# Substitutions in a minibinder against a SWIM-type domain protein

A glutamate in a loop, with a tyrosine close by on either side along the chain, marks one surface of the target, a SWIM-type domain-containing protein from Baetidae mayflies.

Target sequence: MSGKNVNKQTHATAACDSSSTQMSPRWILSNISKDVLKEVEAIVDEEGELTENAMRALNSVFGSVLERAIAIVEKPDSVCELQSPFGRKLVQVSGTSKGVYTLYPEENYCPCEAFHYFVLGANASELTCKHVLAAWLARILGEATQRTISEEEMTSLLLTLLVSDDSKSVVPNSFEPTAGDKL

The binder began as a 71-residue, three-helix design: NKKEIARERVKEVMYRLARLIAPILNIPELSLAIELMEKSKRVGREKIIEILEEEKRRKEREREREREREQ

Predicted structure:
């Protein structure tokens, strides 16, 4: 934490992210999990697979959430990386239900109930949900399905992500080209 | 006050996502609304969507006027 990073604190005086880089207990836990994720990613880059040691490290940090995330990745087409012609990217993850969750790449957020209750809720007990972890796993393992969507669909998904608390909001038919009656 | 803490955490995440997404959508009025939301903390997601829908309707009306002028 050098003095050059202190200059960014002038920026923080105007932002709601003011405590995200401070030495709170939640910040410390986030740094430890971030280090584990970086180490596992490096191992997979070098070895081409999850080693037993990498798996144990992930399990010590994420527990049962890891098991659920692995189950998602193992299902074909459950994790889809979406791209638009202008190079915009999103990720969609299908759980065990019919719900499809749209994620912004490399952000720790999911609109699912588990994220809101166990990660963001007052009694937060988890670092992330199975969908975010599955998206990360599929990416580092090269197991995400790649799909191209239109710029119009990309814009609609980005707007939907911003209003995800209301499931009645319009969700584009990214995977059902003839399902126009679902609007 | 645990419910208030949870609500504030959700707002913080939504603000961060909005800051990341607003430049991608390339809508200057959205970027301004997000900046005002951060200062006042009174502008919510519903208002941001309302601004976007109003901007889309404005652009549609302006394009219709251009076509009528060309006739």
């Amino acid at each position: 934490m050098s003095g050059k990073n202190v200059n960014k604190q002038t920026h923080a005086t105007a932002a709601c992210d003011s405590s995200s880089t401070q030495m709170s207990p939640r910040w410390i836990l986030s740094n430890i999990s971030k280090d584990v994720l970086k180490e596992v990613e490096a191992i997979v880059d070098e070895e081409g697979e999850l080693t037993e040691n990498a798996m144990r490290a992930l399990n010590s940090v994420f527990g049962s959430v890891l098991e659920r995330a692995i189950a998602i990745v193992e299902k074909p087409d459950s994790v889809c990386e979406l791209q638009s012609p202008f190079g915009r990217k999103l990720v969609q993850v299908s759980g065990t239900s019919k719900g499809v969750y749209t994620l912004y790449p490399e952000e720790n957020y999911c609109p699912c109930e588990a994220f809101h209750y166990f990660v963001l809720g007052a009694n937060a007990s988890e670092l992330t949900c199975k969908h975010v972890l599955a998206a990360w796993l599929a990416r580092i393992l090269g197991e995400a399905t790649q799909r191209t969507i239109s710029e119009e669909e990309m814009t609609s998904l980005l707007l939907t992500l911003l209003v995800s608390d209301d499931s009645k909001s319009v969700v584009p038919n990214s995977f059902e080209p003839t399902a126009g009656d679902k609007l | 006050n645990k419910k208030e803490i949870a609500r504030e955490r959700v707002k913080e995440v939504m603000y961060r996502l909005a800051r990341l997404i607003a430049p991608i959508l390339n809508i200057p009025e959205l970027s301004l609304a997000i900046e005002l939301m951060e200062k006042s903390k009174r502008v919510g997601r519903e208002k941001i969507i309302e601004i976007l829908e109003e901007e889309k309707r404005r652009k549609e009306r302006e394009r219709e006027r251009e076509r009528e002028r060309e006739q």

Each mutant was compared with the parent sequence, meaning the best design up to that point. Every structure and binding effect described here was computed rather than measured.

## Leucine 20 to tyrosine, arginine 45 to threonine

Binder Leu20 lay in helix 1 and Arg45 in helix 3. Their contacts were unknown, because the starting design could not be placed reliably on the target. Put simply, the substitutions were predicted to make the binder stick less tightly. The mutant's placement was also uncertain, leaving the loss unexplained.

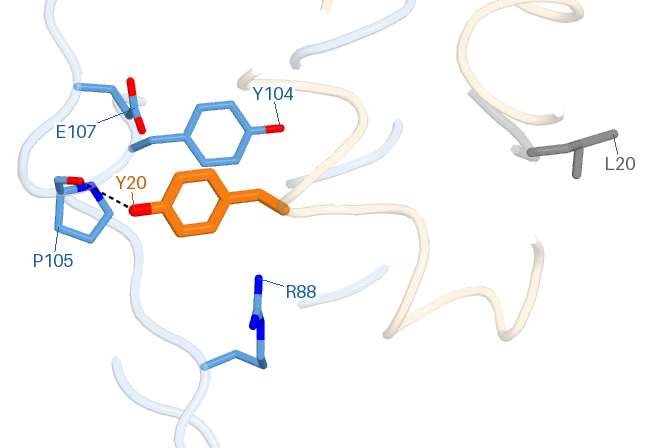
Leucine 20 to tyrosine, overlaid with the old side chain gray, the new one orange, and target Arg88, Tyr104, Pro105 and Glu107 blue. Dashes in these pictures mark polar contacts in a single prediction; some don't hold up in repeat predictions, and the text doesn't count them.

## Leucine 20 to phenylalanine

The same leucine, its partners unknown, was exchanged alone for an aromatic residue. Afterward, the modelled binder held on more loosely than the parent sequence did. No dependable binding mode emerged to show why.

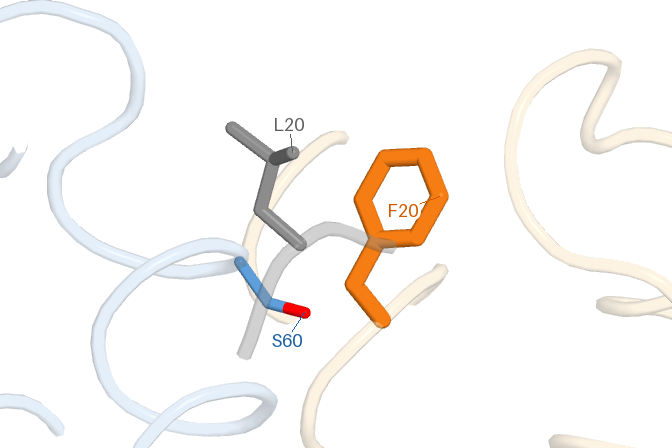
Leucine 20 to phenylalanine, overlaid near target Ser60.

## Arginine 16 to methionine, isoleucine 21 to phenylalanine, leucine 25 to arginine

Binder Arg16 and Ile21 belonged to helix 1 and Leu25 to the following loop, all without assignable contacts. Predicted affinity after the substitutions stood below that of the parent sequence. The complex remained uncertain, and no single change could be blamed.

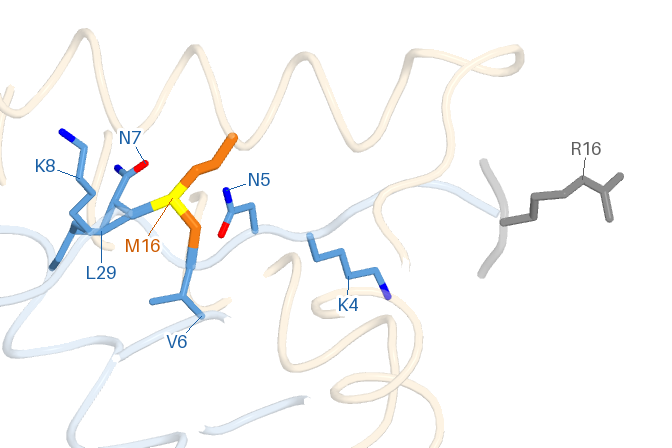
Arginine 16 to methionine, overlaid near target Lys4 through Lys8 and Leu29.

## Glutamate 12 to valine, valine 13 to leucine

This pair removed a charge and enlarged its neighbor in binder helix 1, where contacts were still undefined. Against the target, the mutant was predicted to perform worse than the parent sequence. It offered no trustworthy interface to interpret.

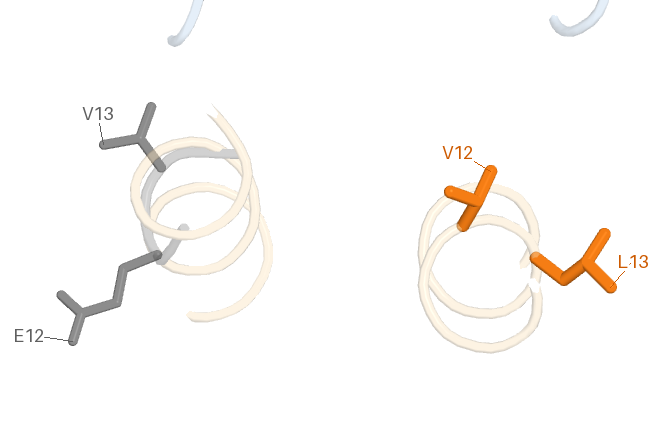
Glutamate 12 to valine and valine 13 to leucine, overlaid with no target residue close enough to draw.

## Valine 13 to alanine, glutamate 38 to arginine, arginine 45 to lysine

One residue changed in each binder helix, none with a known partner. Engineered into the parent sequence, the substitutions loosened predicted binding. Where the mutant sat was unclear, as was the cause.

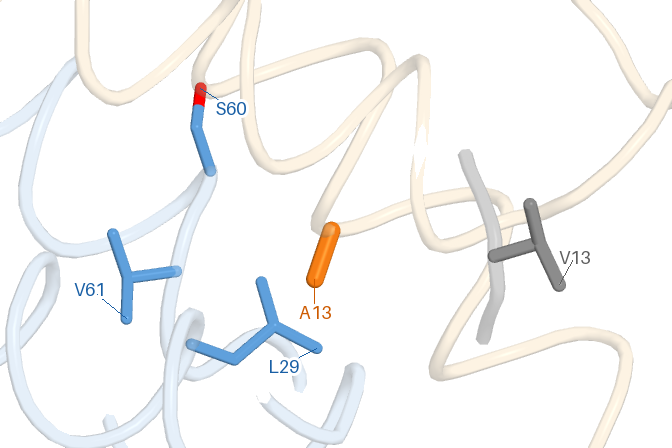
Valine 13 to alanine, overlaid near target Leu29, Ser60 and Val61.

## Lysine 2 to tryptophan, tyrosine 15 to lysine, isoleucine 21 to tryptophan

All three positions lay along binder helix 1, their contacts unresolved. In short, this mutant was expected to stick less tightly. Tryptophan offers a broad surface for burial, but adding two produced no well-defined complex.

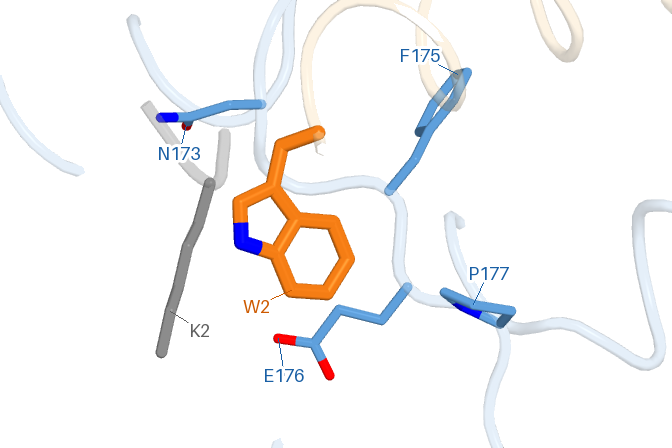
Lysine 2 to tryptophan, overlaid near target Asn173, Phe175, Glu176 and Pro177.

## Alanine 6 to isoleucine

Binder Ala6, early in helix 1, had no established contacts. After the substitution, the modelled binder held on about as tightly as the parent sequence did. The mutant could be placed, with Ile6 resting against target His116, Tyr117 and Gly121. A clearer structure did not mean better predicted binding, and the starting design remained the parent sequence.

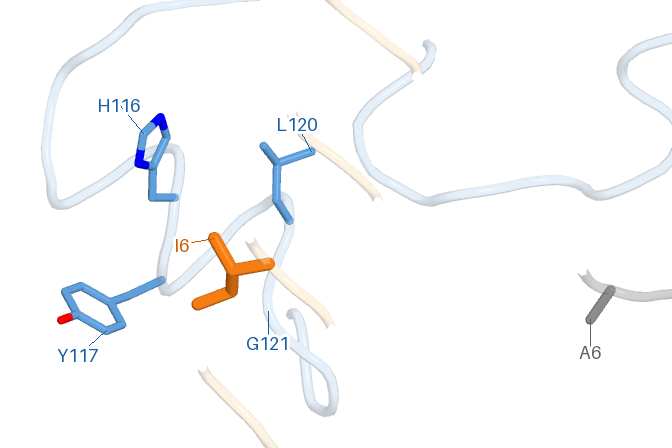
Alanine 6 to isoleucine, overlaid near target His116, Tyr117, Leu120 and Gly121.

## Arginine 45 to lysine, glutamate 54 to lysine

Both residues sat in binder helix 3, with no identifiable partners. Computed affinity after the pair stood above that of the parent sequence, and both lysines were carried forward.

The binder now had a defined position, yet neither lysine touched the target consistently. Replacing glutamate with lysine makes a protein more positive, which might suit the site's acidic residues, but the contacts did not explain the gain and neither substitution was tried alone.

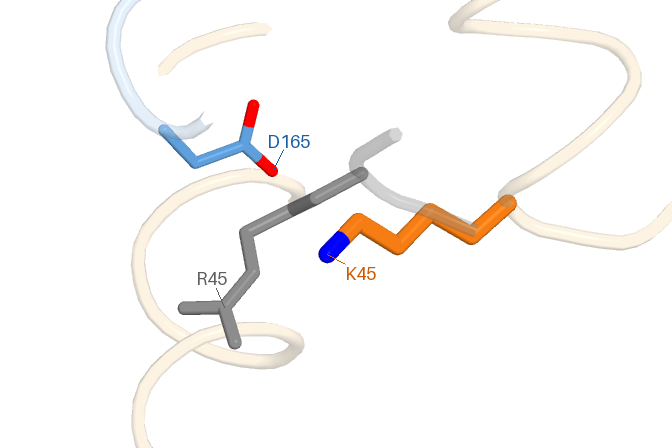
Arginine 45 to lysine, overlaid near target Asp165.

## Arginine 16 to methionine, leucine 17 to arginine, glutamate 62 to asparagine

In binder helix 1, Arg16 formed a salt bridge with target Glu107, and Leu17 lay against target Glu107 and Tyr109. In helix 3, Glu62 sat near the like-charged target Glu152. The mutant was predicted to perform far worse than the parent sequence.

It could no longer be placed reliably. Losing the salt bridge and putting a charge into a packed position probably outweighed any relief from repulsion, although the effects could not be separated.

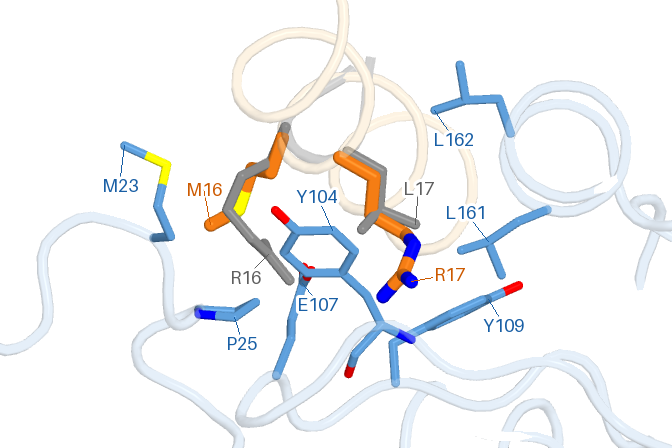
Leucine 17 to arginine and arginine 16 to methionine, with target residues including Tyr104, Glu107 and Tyr109.

## Leucine 20 to arginine

Binder Leu20 now leaned on target Tyr104 and Glu107. Introduced into the parent sequence, arginine tightened predicted binding and was kept.

Arg20 retained the tyrosine contact and added a salt bridge to Glu107. The binder also shifted, bringing its Lys59 against target Leu159. Arginine probably suited this spot because its long stem can pack while its tip pairs with a carboxylate. Tyrosine and phenylalanine lack that charge, though they were tried in an earlier background.

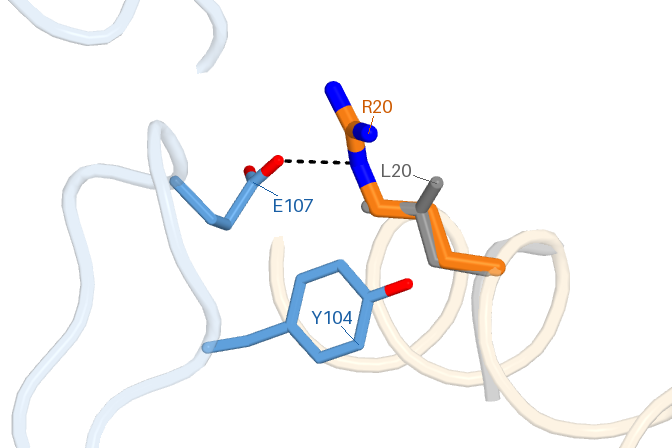
Leucine 20 to arginine, overlaid near target Tyr104 and Glu107.

## Valine 43 to leucine

Binder Val43, in the loop between helices 2 and 3, made no lasting contact with the target. Put simply, leucine was predicted to make the binder stick far less tightly.

Leu43 found no regular partner either, but the binder moved and its Lys56 lost a salt bridge to target Asp165. The effect was presumably indirect, perhaps arising from altered loop packing.

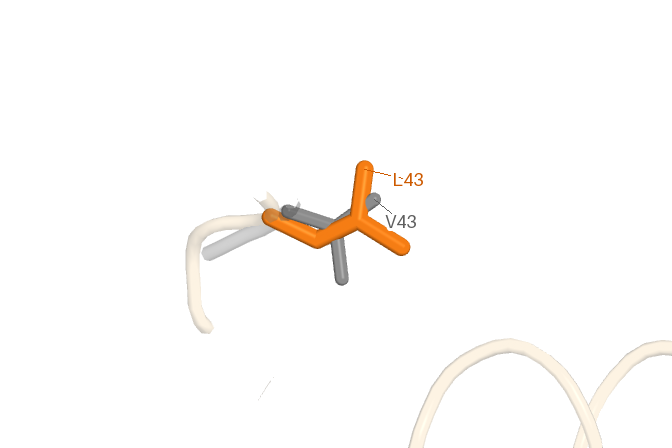
Valine 43 to leucine, overlaid with no target residue close enough to draw.

## Leucine 36 to arginine

Leu36, in binder helix 2, did not consistently reach the target. With arginine there, the modelled binder held on more loosely than the parent sequence did.

Arg36 gained no stable contact. The binder shifted, separating its Ile24 from target Leu158 and its Lys56 from target Asp165, and these uncompensated losses may explain the decline.

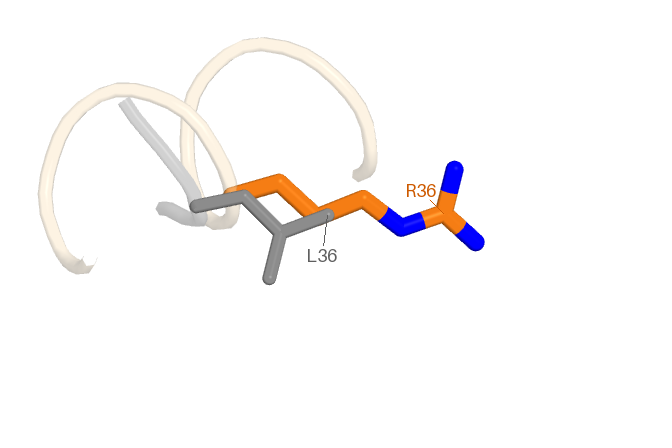
Leucine 36 to arginine, overlaid with no target residue within drawing range.

## Arginine 16 to leucine

Binder Arg16 lay against target Glu107 and paired with its charge. Predicted affinity after the substitution stood below that of the parent sequence.

Leu16 touched target Trp27 instead, and the interface rearranged. Among other changes, binder Ile5 reached target Ala122, while binder Val10 left target Leu120 for His116 and binder Ile24 left target Leu158. The new contacts apparently could not repay the lost salt bridge and packing.

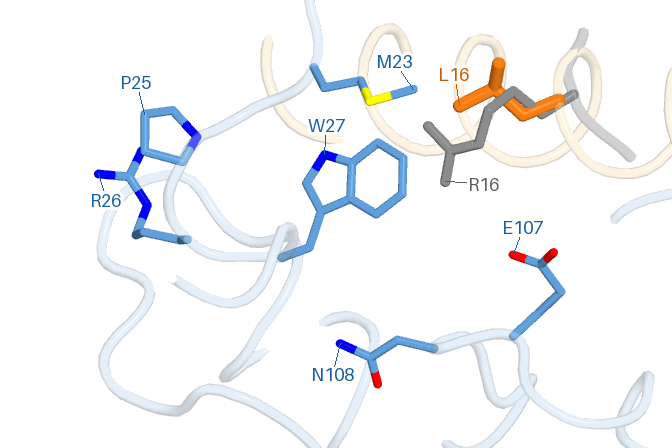
Arginine 16 to leucine, with target residues including Arg26, Trp27 and Glu107.

## Isoleucine 27 to proline, leucine 36 to arginine, valine 43 to leucine

Binder Ile27 and Leu36 in helix 2, and Val43 in the next loop, all lacked persistent target contacts. This mutant was predicted to perform far better than the parent sequence, and all three substitutions were carried forward.

The binder settled differently, with Arg36 against target Val163, while Pro27 and Leu43 had no regular partners. Binder Ile21 reached target Leu161, and target Arg88 gained both a hydrogen bond to the backbone of binder Ile24 and a salt bridge with binder Glu29. In exchange, binder Leu25 left target Thr155 and Leu159, and binder Lys56 left target Asp165.

Two of these substitutions had been harmful alone. Proline restricts the backbone and may have reshaped the start of helix 2 to accommodate them, but it was never tried alone, so the credit belongs to the combination.

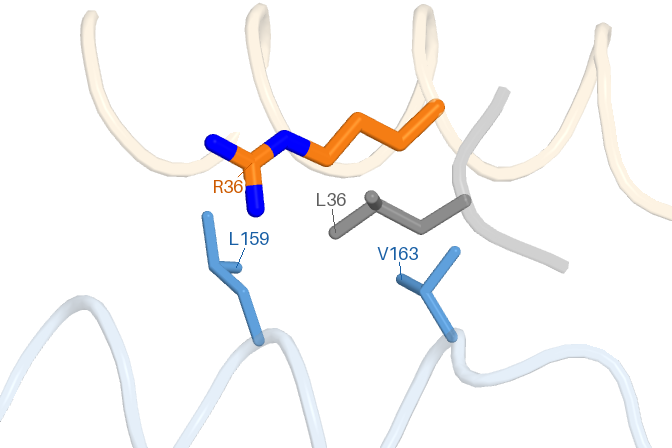
Leucine 36 to arginine, overlaid near target Leu159 and Val163.

## Arginine 16 to glutamate, leucine 25 to proline, arginine 42 to phenylalanine

Binder Arg16 paired with target Glu107, despite the nearby positive charge of target Arg26. In the binder's loops, Leu25 touched target Leu158, while Arg42 formed a salt bridge with target Asp166 and a hydrogen bond to the backbone of target Ser164. Built into the parent sequence, the substitutions greatly loosened predicted binding.

Glu16 and Phe42 held no stable contacts, and Pro25 only grazed target Arg88. As the binder moved, its Arg20 lost target Tyr104, and its Ile24 lost target Arg88 and Leu158. Removing charge pairs on separate target loops was a likely cause, though each substitution's share was unknown.

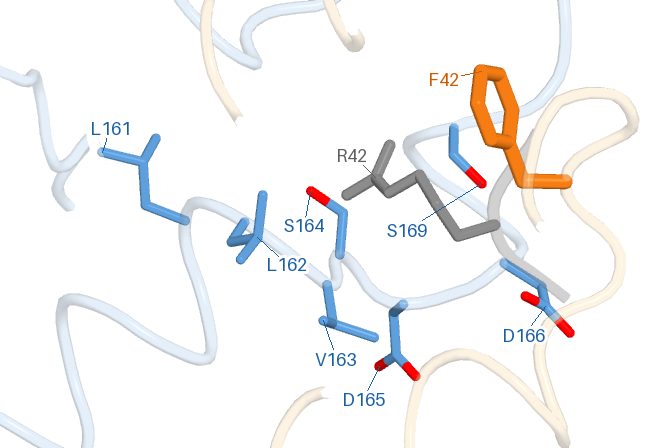
Arginine 42 to phenylalanine, with target Leu161 through Asp166 and Ser169.

## What the predictions favor

The best design carried Arg20, Pro27, Arg36, Leu43, Lys45 and Lys54, and was predicted to bind far better than the start, with a well-defined interface.

Final sequence: NKKEIARERVKEVMYRLARRIAPILNPPELSLAIERMEKSKRLGKEKIIEILEKEKRRKEREREREREREQ

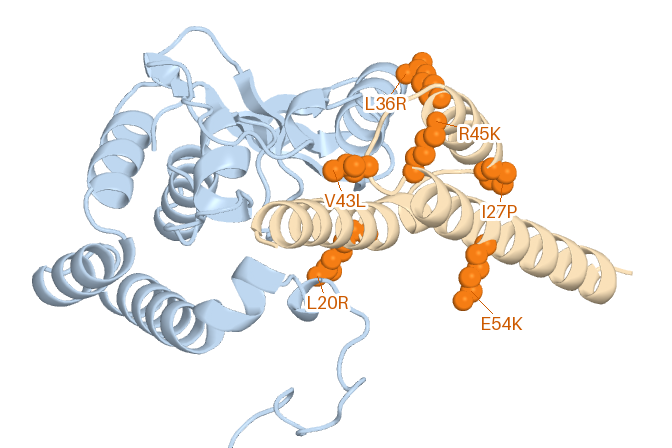
The final complex, with the target pale blue, the binder pale orange, and side chains that differ from the start as orange spheres.

The predictions favor arginines at binder positions 16 and 20 facing target Glu107, with Arg20 also lying against target Tyr104. Single substitutions supported both choices. The modelled structure also suggests keeping binder Arg42 opposite target Asp166, and binder Glu29 opposite target Arg88.

Alongside these charges, the modelled interface relies on nonpolar side chains. Binder Val10, Val13 and Leu17 covered target Leu120 and Tyr109. Binder Met14, Ile21, Ile24, Leu25, Leu32, Met37 and Leu52 covered the target helix bearing Leu158, Leu159, Leu161, Leu162 and Val163. These roles were inferred mainly from contacts.

The predictions argue against removing the positive charge at binder position 16. Less certainly, since the changes came in groups, they also disfavor a charge at 17, proline at 25 and phenylalanine at 42. Binder Pro27, Arg36 and Leu43 are best kept as a set, because either of the last two alone weakened predicted binding.